# Residue replacements in a minibinder against a Flavobacterium helix-turn-helix protein

The binder covered a mostly helical surface of a helix-turn-helix domain-containing protein from Flavobacterium. A hydrophobic patch of isoleucine and phenylalanine lay beside a short glycine-valine loop, bordered by asparagines, threonines and arginines.

Target sequence: MSIDEAKENKIVEKLLALESKHEYLNADFTLPYVAKKIKTNTTYLSYVVNKRFGKSFGEYSNELKINYVINEMITNHMYRKYSTQAIAESVGFKNAVSFAKSFRKRTGVSPAQFANNI

Starting binder sequence: EKKKKIIYFLTKNDERLGESLEIFLKRYKKSSNSDFFKKVLKNFFPTLSDEELEEIFEELAEA

Folding the sequences together gives this model.
């Protein structure tokens, strides 16, 4: 394992720790905030996320939020009864429109369609 | 064992997503709304052909 790979692995490890704590559900889960929290800079964090996950930090963050919603809808029937607006706010999206667009991009259906058909 | 390896591959070792996929496929087996389930899977795994998806789906849904 190269020195560069070891540095990258450390950043990925810290990101996974934040994921396990569901910190991505906060609207404050931004590139500057996370870079500070894991003690790196925004340029390096962005580089590692792009190299290891093939995504911008924003795409990485949104995908975590959307995957969380998908998982909750599948496993928790009470979650399927929440409004699209309430869900969007609970996972740190600015508004229901942007949440629904991201959800549809990931699943091909609206949040309401997903909830009603699973 | 084979089912778990397929789920691991598709979910990139994400345990929560793997569990959700397993539940999702079981509901597809019980559902008359196959178009909904296929659409979701195709969007979630866009690199798989319709034929590959159906084969994986049948194997994964058996349990």
């Amino acid at each position: 394992m190269s020195i560069d790979e070891a540095k990258e692995n450390k950043i990925v490890e810290k990101l996974l720790a934040l994921e396990s704590k569901h910190e991505y559900l906060n609207a404050d889960f931004t590139l500057p905030y996370v870079a500070k929290k894991i003690k790196t800079n925004t340029t390096y964090l962005s580089y590692v996320v792009n190299k290891r996950f093939g995504k911008s930090f924003g795409e990485y963050s949104n995908e975590l939020k959307i995957n969380y919603v998908i998982n909750e809808m599948i496993t928790n029937h009470m979650y399927r009864k929440y409004s699209t607006q309430a869900i969007a706010e609970s996972v740190g999206f600015k508004n229901a429109v942007s949440f629904a667009k991201s959800f549809r991009k990931r699943t091909g259906v609206s949040p309401a369609q997903f909830a009603n058909n699973i | 064992e084979k089912k778990k390896k397929i789920i691991y591959f598709l979910t990139k070792n994400d345990e929560r997503l793997g569990e959700s996929l397993e539940i999702f496929l079981k509901r597809y087996k019980k559902s008359s709304n196959s178009d909904f389930f296929k659409k979701v899977l195709k969007n979630f795994f866009p690199t798989l052909s319709d034929e590959e998806l159906e084969e994986i789906f049948e194997e994964l849904a058996e349990a």

The 63-residue binder used its second helix to cover target N71, I74 and T75, and its third to cover the stretch from target R106 to I118. All structures and effects described here are model predictions, and none was tested experimentally. Each mutant was built from, and compared with, the best design so far, called the template.

## R16H, L17S and R27V

In binder helix 2, R16 had formed a salt bridge with target E72 and hydrogen bonds with N71 and T75. Binder L17 had grazed target N71, and R27 had bonded to the backbone of target I74. The mutant was expected to be a weaker binder. Its pose shifted, placing H16 against target F53 and V27 against I74 and F114, while S17 made no lasting contact. Losing both arginines' polar anchors may have let the helix slide.

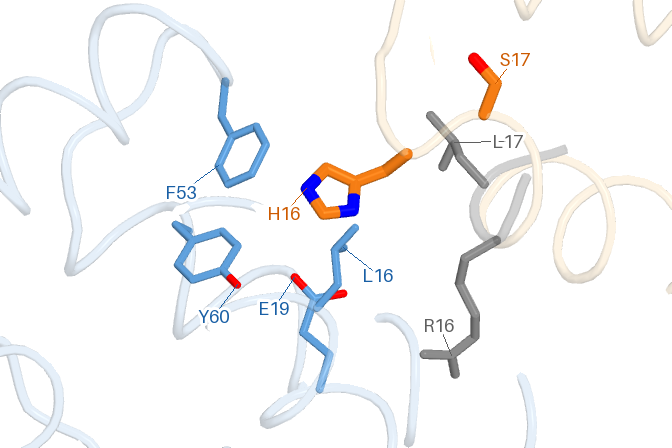
R16H and L17S near target E19 and F53, with the old binder overlaid on the new pose (old side chains gray, new orange, target residues blue). The close-ups each come from a single predicted structure, whose polar contacts are dashed; the text counts only contacts that most of the models share.

## R16H and N43W

Histidine replaced binder R16, the partner of target E72, and tryptophan replaced N43, which had rested on target T107 and G108 from helix 3. The pair was predicted to be severely damaging. No reliable binding pose emerged, possibly because an indole is too bulky beside the target loop.

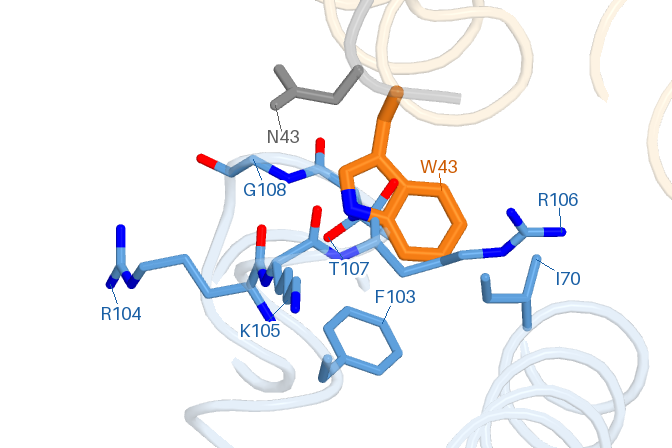
N43W, overlaid on the template's pose, near target R106, T107 and G108.

## S20Y, R27Y and K39L

All three binder residues had made hydrogen bonds: S20 to target N71, and R27 and K39 to the backbones of target I74 and G108. A much weaker binder was expected, and it could not be placed with confidence. Lost bonds or crowding by the tyrosines could have been responsible.

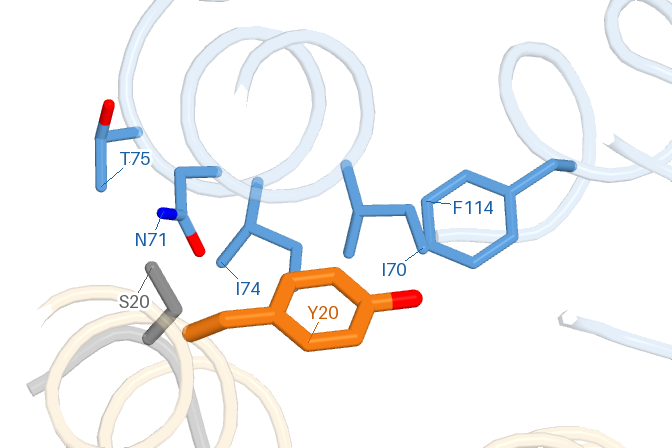
S20Y, overlaid on the template's pose, near target I70, N71 and I74.

## K3M and F44L

Binder K3, in helix 1, had no stable target contact, while F44, in helix 3, had lain against target I70 and R106. These replacements were predicted to be advantageous, and the mutant became the template. L44 stayed against target R106 and bonded to it through the binder backbone. Since M3 remained outside the interface, leucine was the likelier contributor, although neither replacement was tried alone.

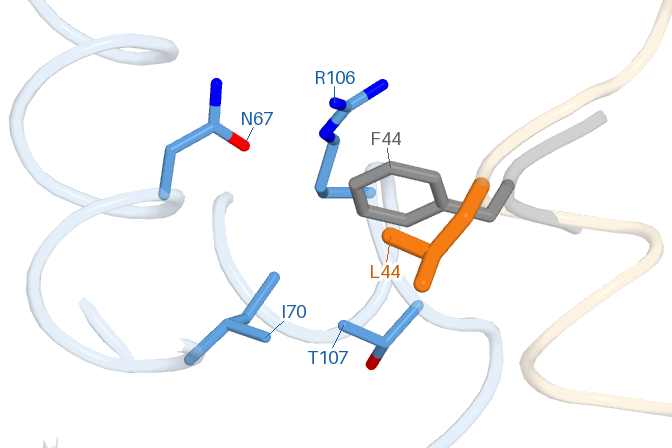
F44L beside target N67, I70, R106 and T107.

## F36L and L44Q

In binder helix 3, F36 had spanned target V109, F114, N117 and I118, and L44 had engaged target R106. Replacing both was predicted to be highly damaging. The pose became uncertain, plausibly because a smaller side chain and a polar amide left too little hydrophobic surface.

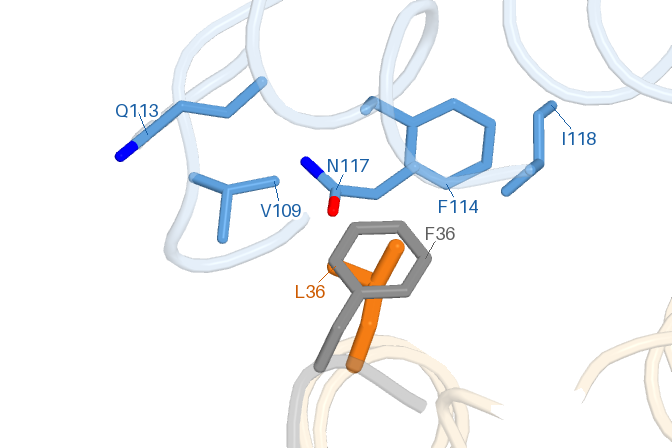
F36L among target V109, F114, N117 and I118.

## R16Y and N43H

In this template, binder R16 had paired with target E19 and touched L64 and N71, while N43 had met target T107 and G108. The replacements were predicted to be tolerated, with no clear gain, so the template was retained. H43 kept the same neighbours, and Y16 lay against target N67 and R106, hydrogen-bonding to the latter. These contacts may have offset the lost salt bridge.

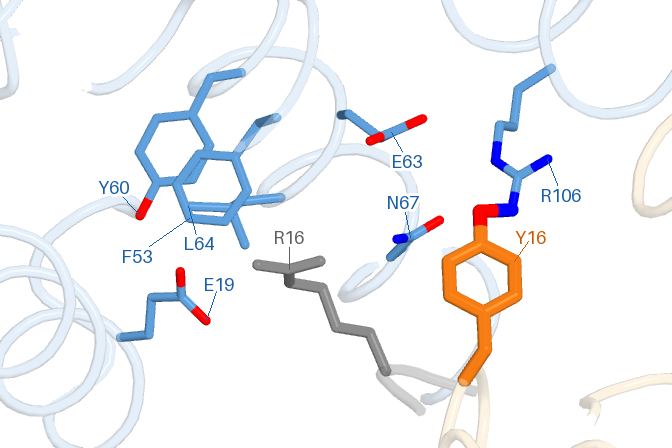
R16Y near target E19, L64, N67 and R106.

## S20W, F36I and L44Q

Binder S20 had contacted target N71 and I74, F36 the patch around target F114, and L44 target R106. This mutant was expected to be a far weaker binder. W20 reached target N67, I70 and N71, and Q44 bonded to N67, but neither I36 nor binder F24 held target I118. Bonds to the target backbone at I74 and G108 also disappeared, suggesting that the new contacts came at the expense of the wider fit.

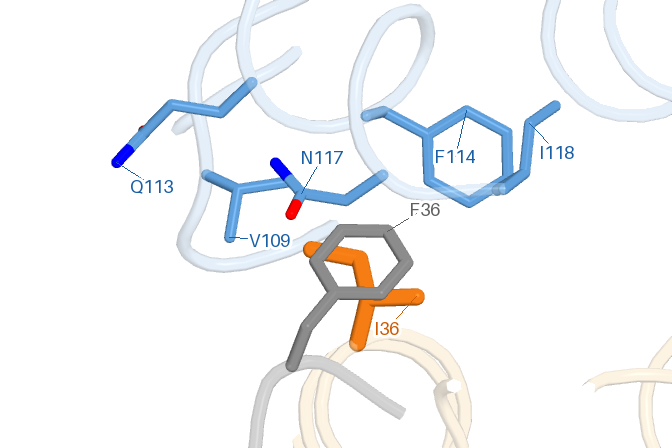
F36I beside target V109, F114, N117 and I118.

## R16P and N43D

Proline replaced binder R16, the partner of target E19, and aspartate replaced N43, beside target T107 and G108. The combination was predicted to be very damaging. P16 only brushed the target, and D43 bonded to the target G108 backbone while binder K39 lost that bond. Proline, which lacks a backbone NH, may also have disturbed helix 2.

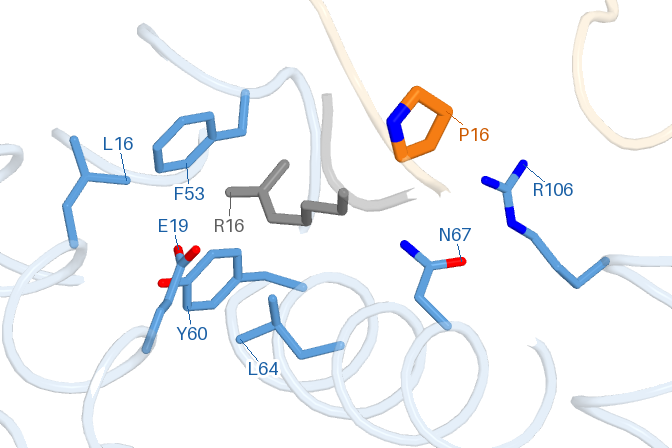
R16P near target E19, L64, N67 and R106.

## D14G, R27L and F36H

Binder loop residue D14 had formed a salt bridge with target R106, R27 had contacted target I74 and I118, and F36 had covered the hydrophobic patch. A weaker binder was expected. G14 lost contact, L27 made only glancing contacts, and H36 kept target V109 and N117 but not F114 or I118. Both charge pairing and hydrophobic burial probably suffered.

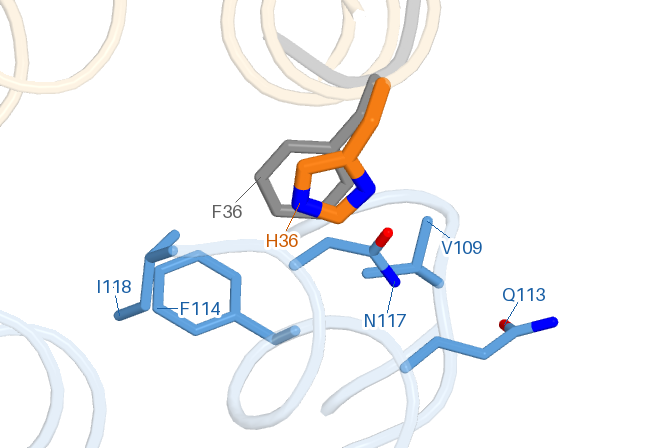
F36H among target V109, F114, N117 and I118.

## E1S, S20L, R27K and L44F

Binder E1 had no regular partner, S20 had bonded to target N71, R27 to the target I74 backbone, and L44 to target R106. The set was predicted to be advantageous and was carried into the template. L20 lay across target N67, I70 and N71, K27 against I74 and I118, and F44 against I70 and R106, while S1 stayed free. Binder F24 also gained target F114. Better burial of target I70 by leucine was a plausible, though not isolated, cause.

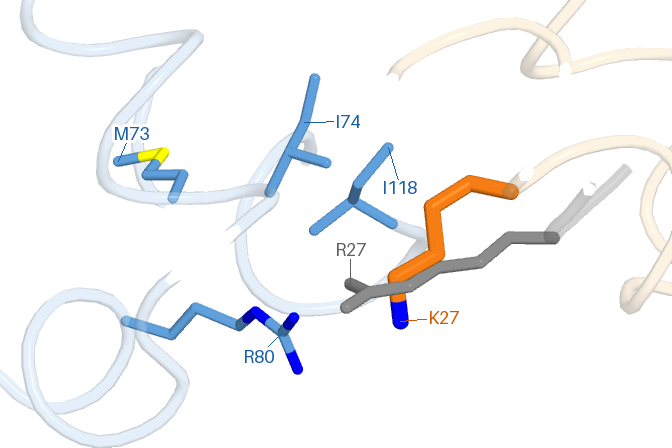
R27K beside target I74, R80 and I118.

## N13D, K39H, A61K and A63D

Of these binder residues, only K39 had consistently touched the target, at V109. The mutant was expected to be a much weaker binder. H39 bonded to the target G108 backbone and the other new residues stayed off the interface, while binder I23, F24 and N43 each lost a partner. The contacts did not readily explain so large a decline.

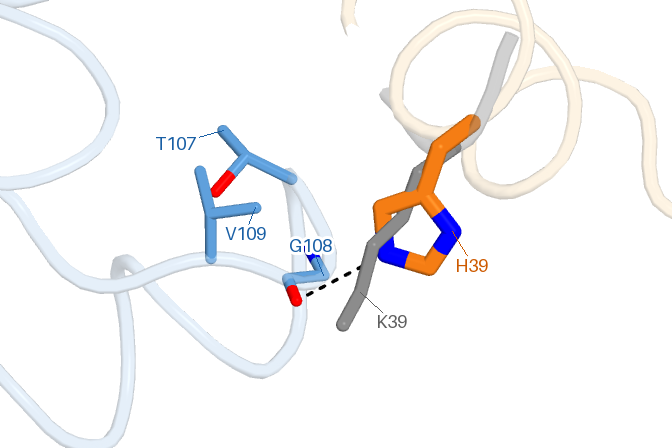
K39H beside target T107, G108 and V109.

## L20N, S32D and F37Y

Binder L20 had covered target N67, I70 and N71, F37 had touched target I118, and loop residue S32 had no steady partner. The changes were predicted to be damaging. Y37 kept target I118 and D32 remained free, but N20 moved to target N71 and T75. A polar amide probably suited the surface around target I70 less well than leucine.

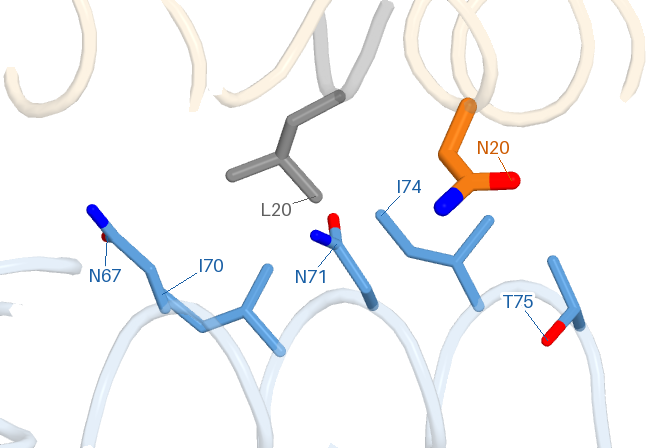
L20N near target N67, I70, N71 and T75.

## I23Y, K27I, F37I and K39A

Binder I23 had met target N71 and I74, K27 target I74 and I118, F37 target I118, and K39 target V109. The prediction was for a far weaker binder. Y23 added target T75 and I27 kept its hydrophobic partners, but I37 and A39 lost contact. Binder F36 also left target I118, so poorer coverage of that residue may have contributed.

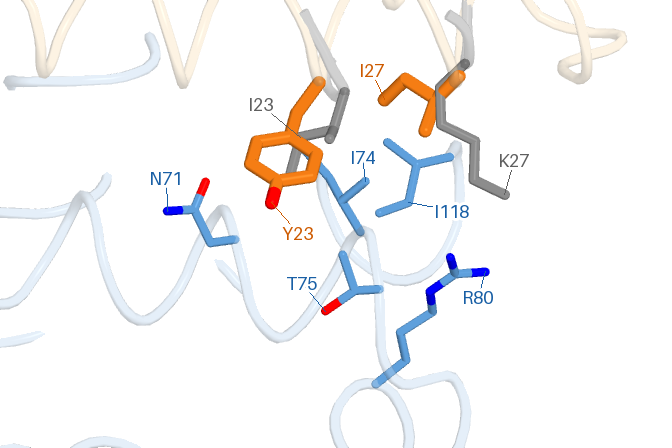
I23Y and K27I near target N71, I74, T75 and I118.

## L17F and F44Q

Binder L17 had only skimmed target R106, whereas F44 had pressed against target I70 and R106. Together the replacements were predicted to be strongly damaging, and no dependable pose was found. Every mutant carrying Q44 had fared badly, which suggested a need for a nonpolar side chain there, although each had other replacements.

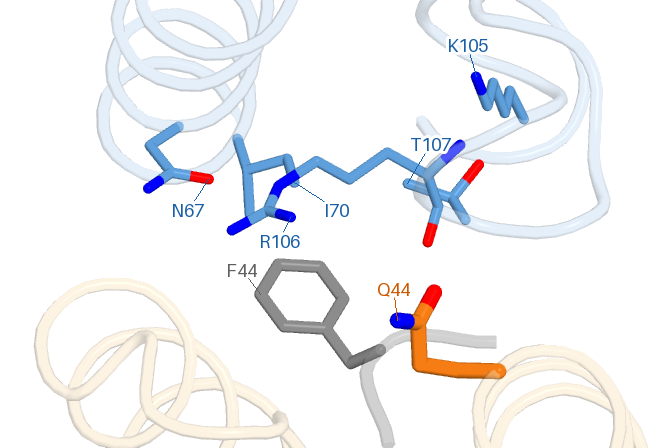
F44Q beside target N67, I70 and R106.

## L20F and N43D

Binder L20 had sat against target N67, I70 and N71, and N43 against target T107 and G108. This mutant was expected to be a much weaker binder, and its placement was unresolved. The ring may have crowded the target helix, or the acid may have been unfavorable beside the loop's backbone carbonyls.

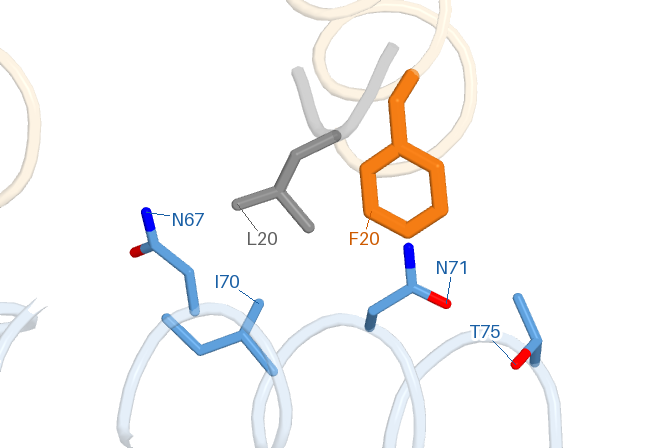
L20F, overlaid on the template's pose, near target N67, I70 and N71.

## K39H, F44L and A63D

Binder K39 had touched target V109, F44 target I70 and R106, and terminal A63 nothing consistently. This combination was predicted to be advantageous and formed the new template. H39 rested on target G108 and bonded to its backbone, L44 lay against target R106, and D63 stayed free. Because K39H and A63D had earlier appeared in a damaging combination, that result probably reflected N13D, A61K or a dependence on position 44.

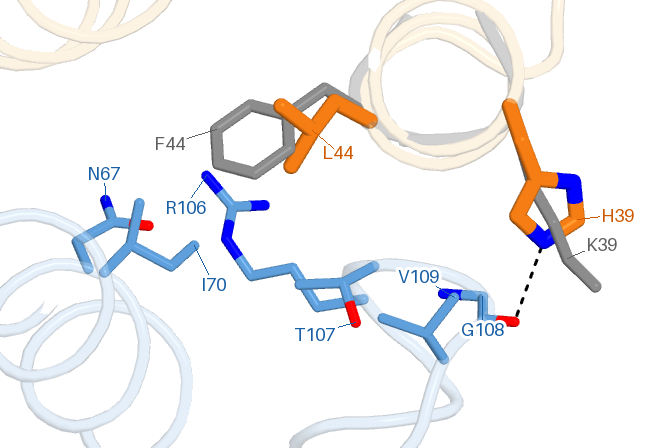
K39H and F44L near target I70, R106, G108 and V109.

## L20S, K27Y and N33S

Binder L20 had covered target N67, I70 and N71, K27 had lain along target I74 and I118, and loop residue N33 had bonded to target N117. The mutant was expected to be a weaker binder. S20 bonded to target N71, and Y27 to target R80 and the I74 backbone, while S33 lost contact. The new bonds apparently did not repay the loss of contact with target I70 and of the N117 bond.

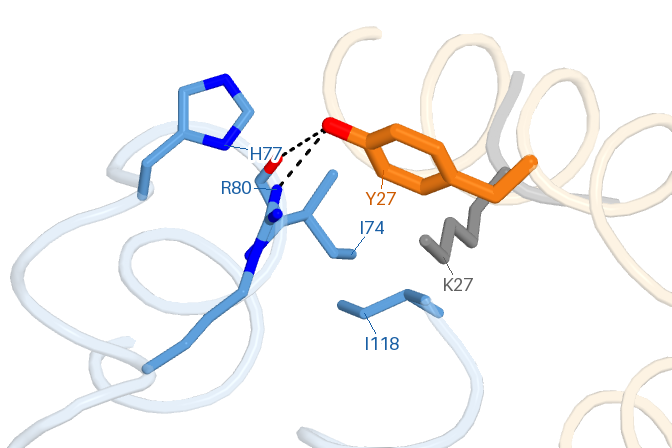
K27Y near target I74, R80 and I118, with the old binder overlaid on the new pose.

## R16E, K27I, F36S and V40I

Binder R16 had paired with target E19, while K27, F36 and V40 had together covered target I74, F114 and I118. These replacements were predicted to be severely damaging, leaving no trustworthy pose. Glutamate may have repelled target E19, and serine probably could not stand in for the aromatic ring.

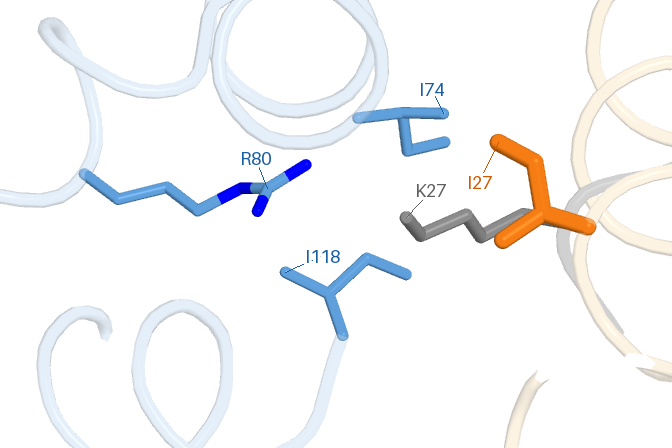
K27I, overlaid on the template's pose, near target I74, R80 and I118.

## R16N, F24W and H39F

Binder R16 had contacted target L16 and E19, F24 had touched target I74, and H39 had bonded to the target G108 backbone. A far weaker binder was predicted. N16 hydrogen-bonded to target E19, W24 spread over target I70, I74 and F114, and F39 lay on target G108 and V109. The added hydrophobic contact may not have compensated for the lost salt bridge and backbone bond.

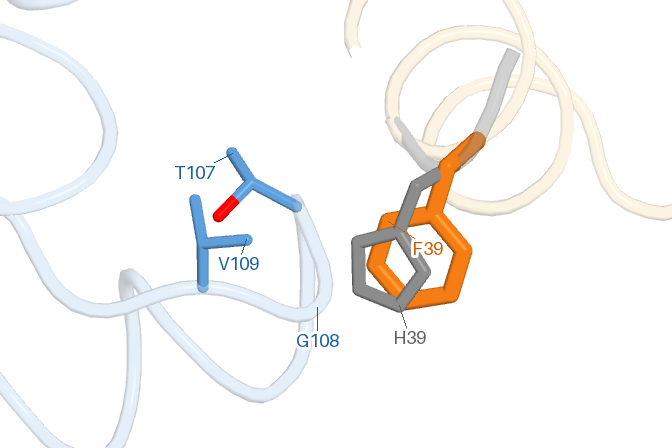
H39F beside target T107, G108 and V109.

## E1S, K3M, S20L, R27K, K39H, F44L and A63D

The best design was the template formed by K39H, F44L and A63D, which also inherited E1S, K3M, S20L and R27K. It was expected to be a far stronger binder than the starting design, and its interface was modelled with confidence.

Final binder sequence: SKMKKIIYFLTKNDERLGELLEIFLKKYKKSSNSDFFKHVLKNLFPTLSDEELEEIFEELAED

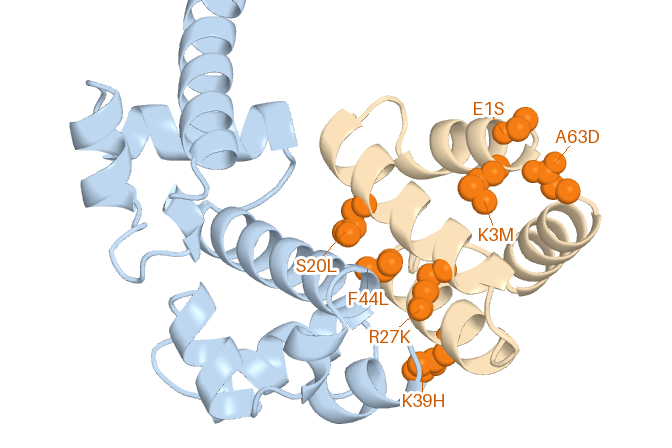
The final complex, with the target pale blue, the binder pale orange and side chains that differ from the start as orange spheres.

Because replacements always came in groups, preferences at single positions remained inferences. The predictions favored a hydrophobic core, with binder L20 on target I70, I23 and F24 on target I74, and F36, F37 and V40 over target F114 and I118. Binder position 44 favored a nonpolar residue against target R106, with leucine in the best design and phenylalanine also workable.

Around that core, the predictions favored binder R16 near target E19 (tyrosine was tolerated), K27 along target I74 and I118, N33 bonded to target N117, and H39 and a modest, neutral residue at 43 beside target G108. They argued against combinations with aromatic or small polar residues at binder position 20, any of the tested replacements of F36, glutamine at 44, aspartate or tryptophan at 43, and proline or glutamate at 16.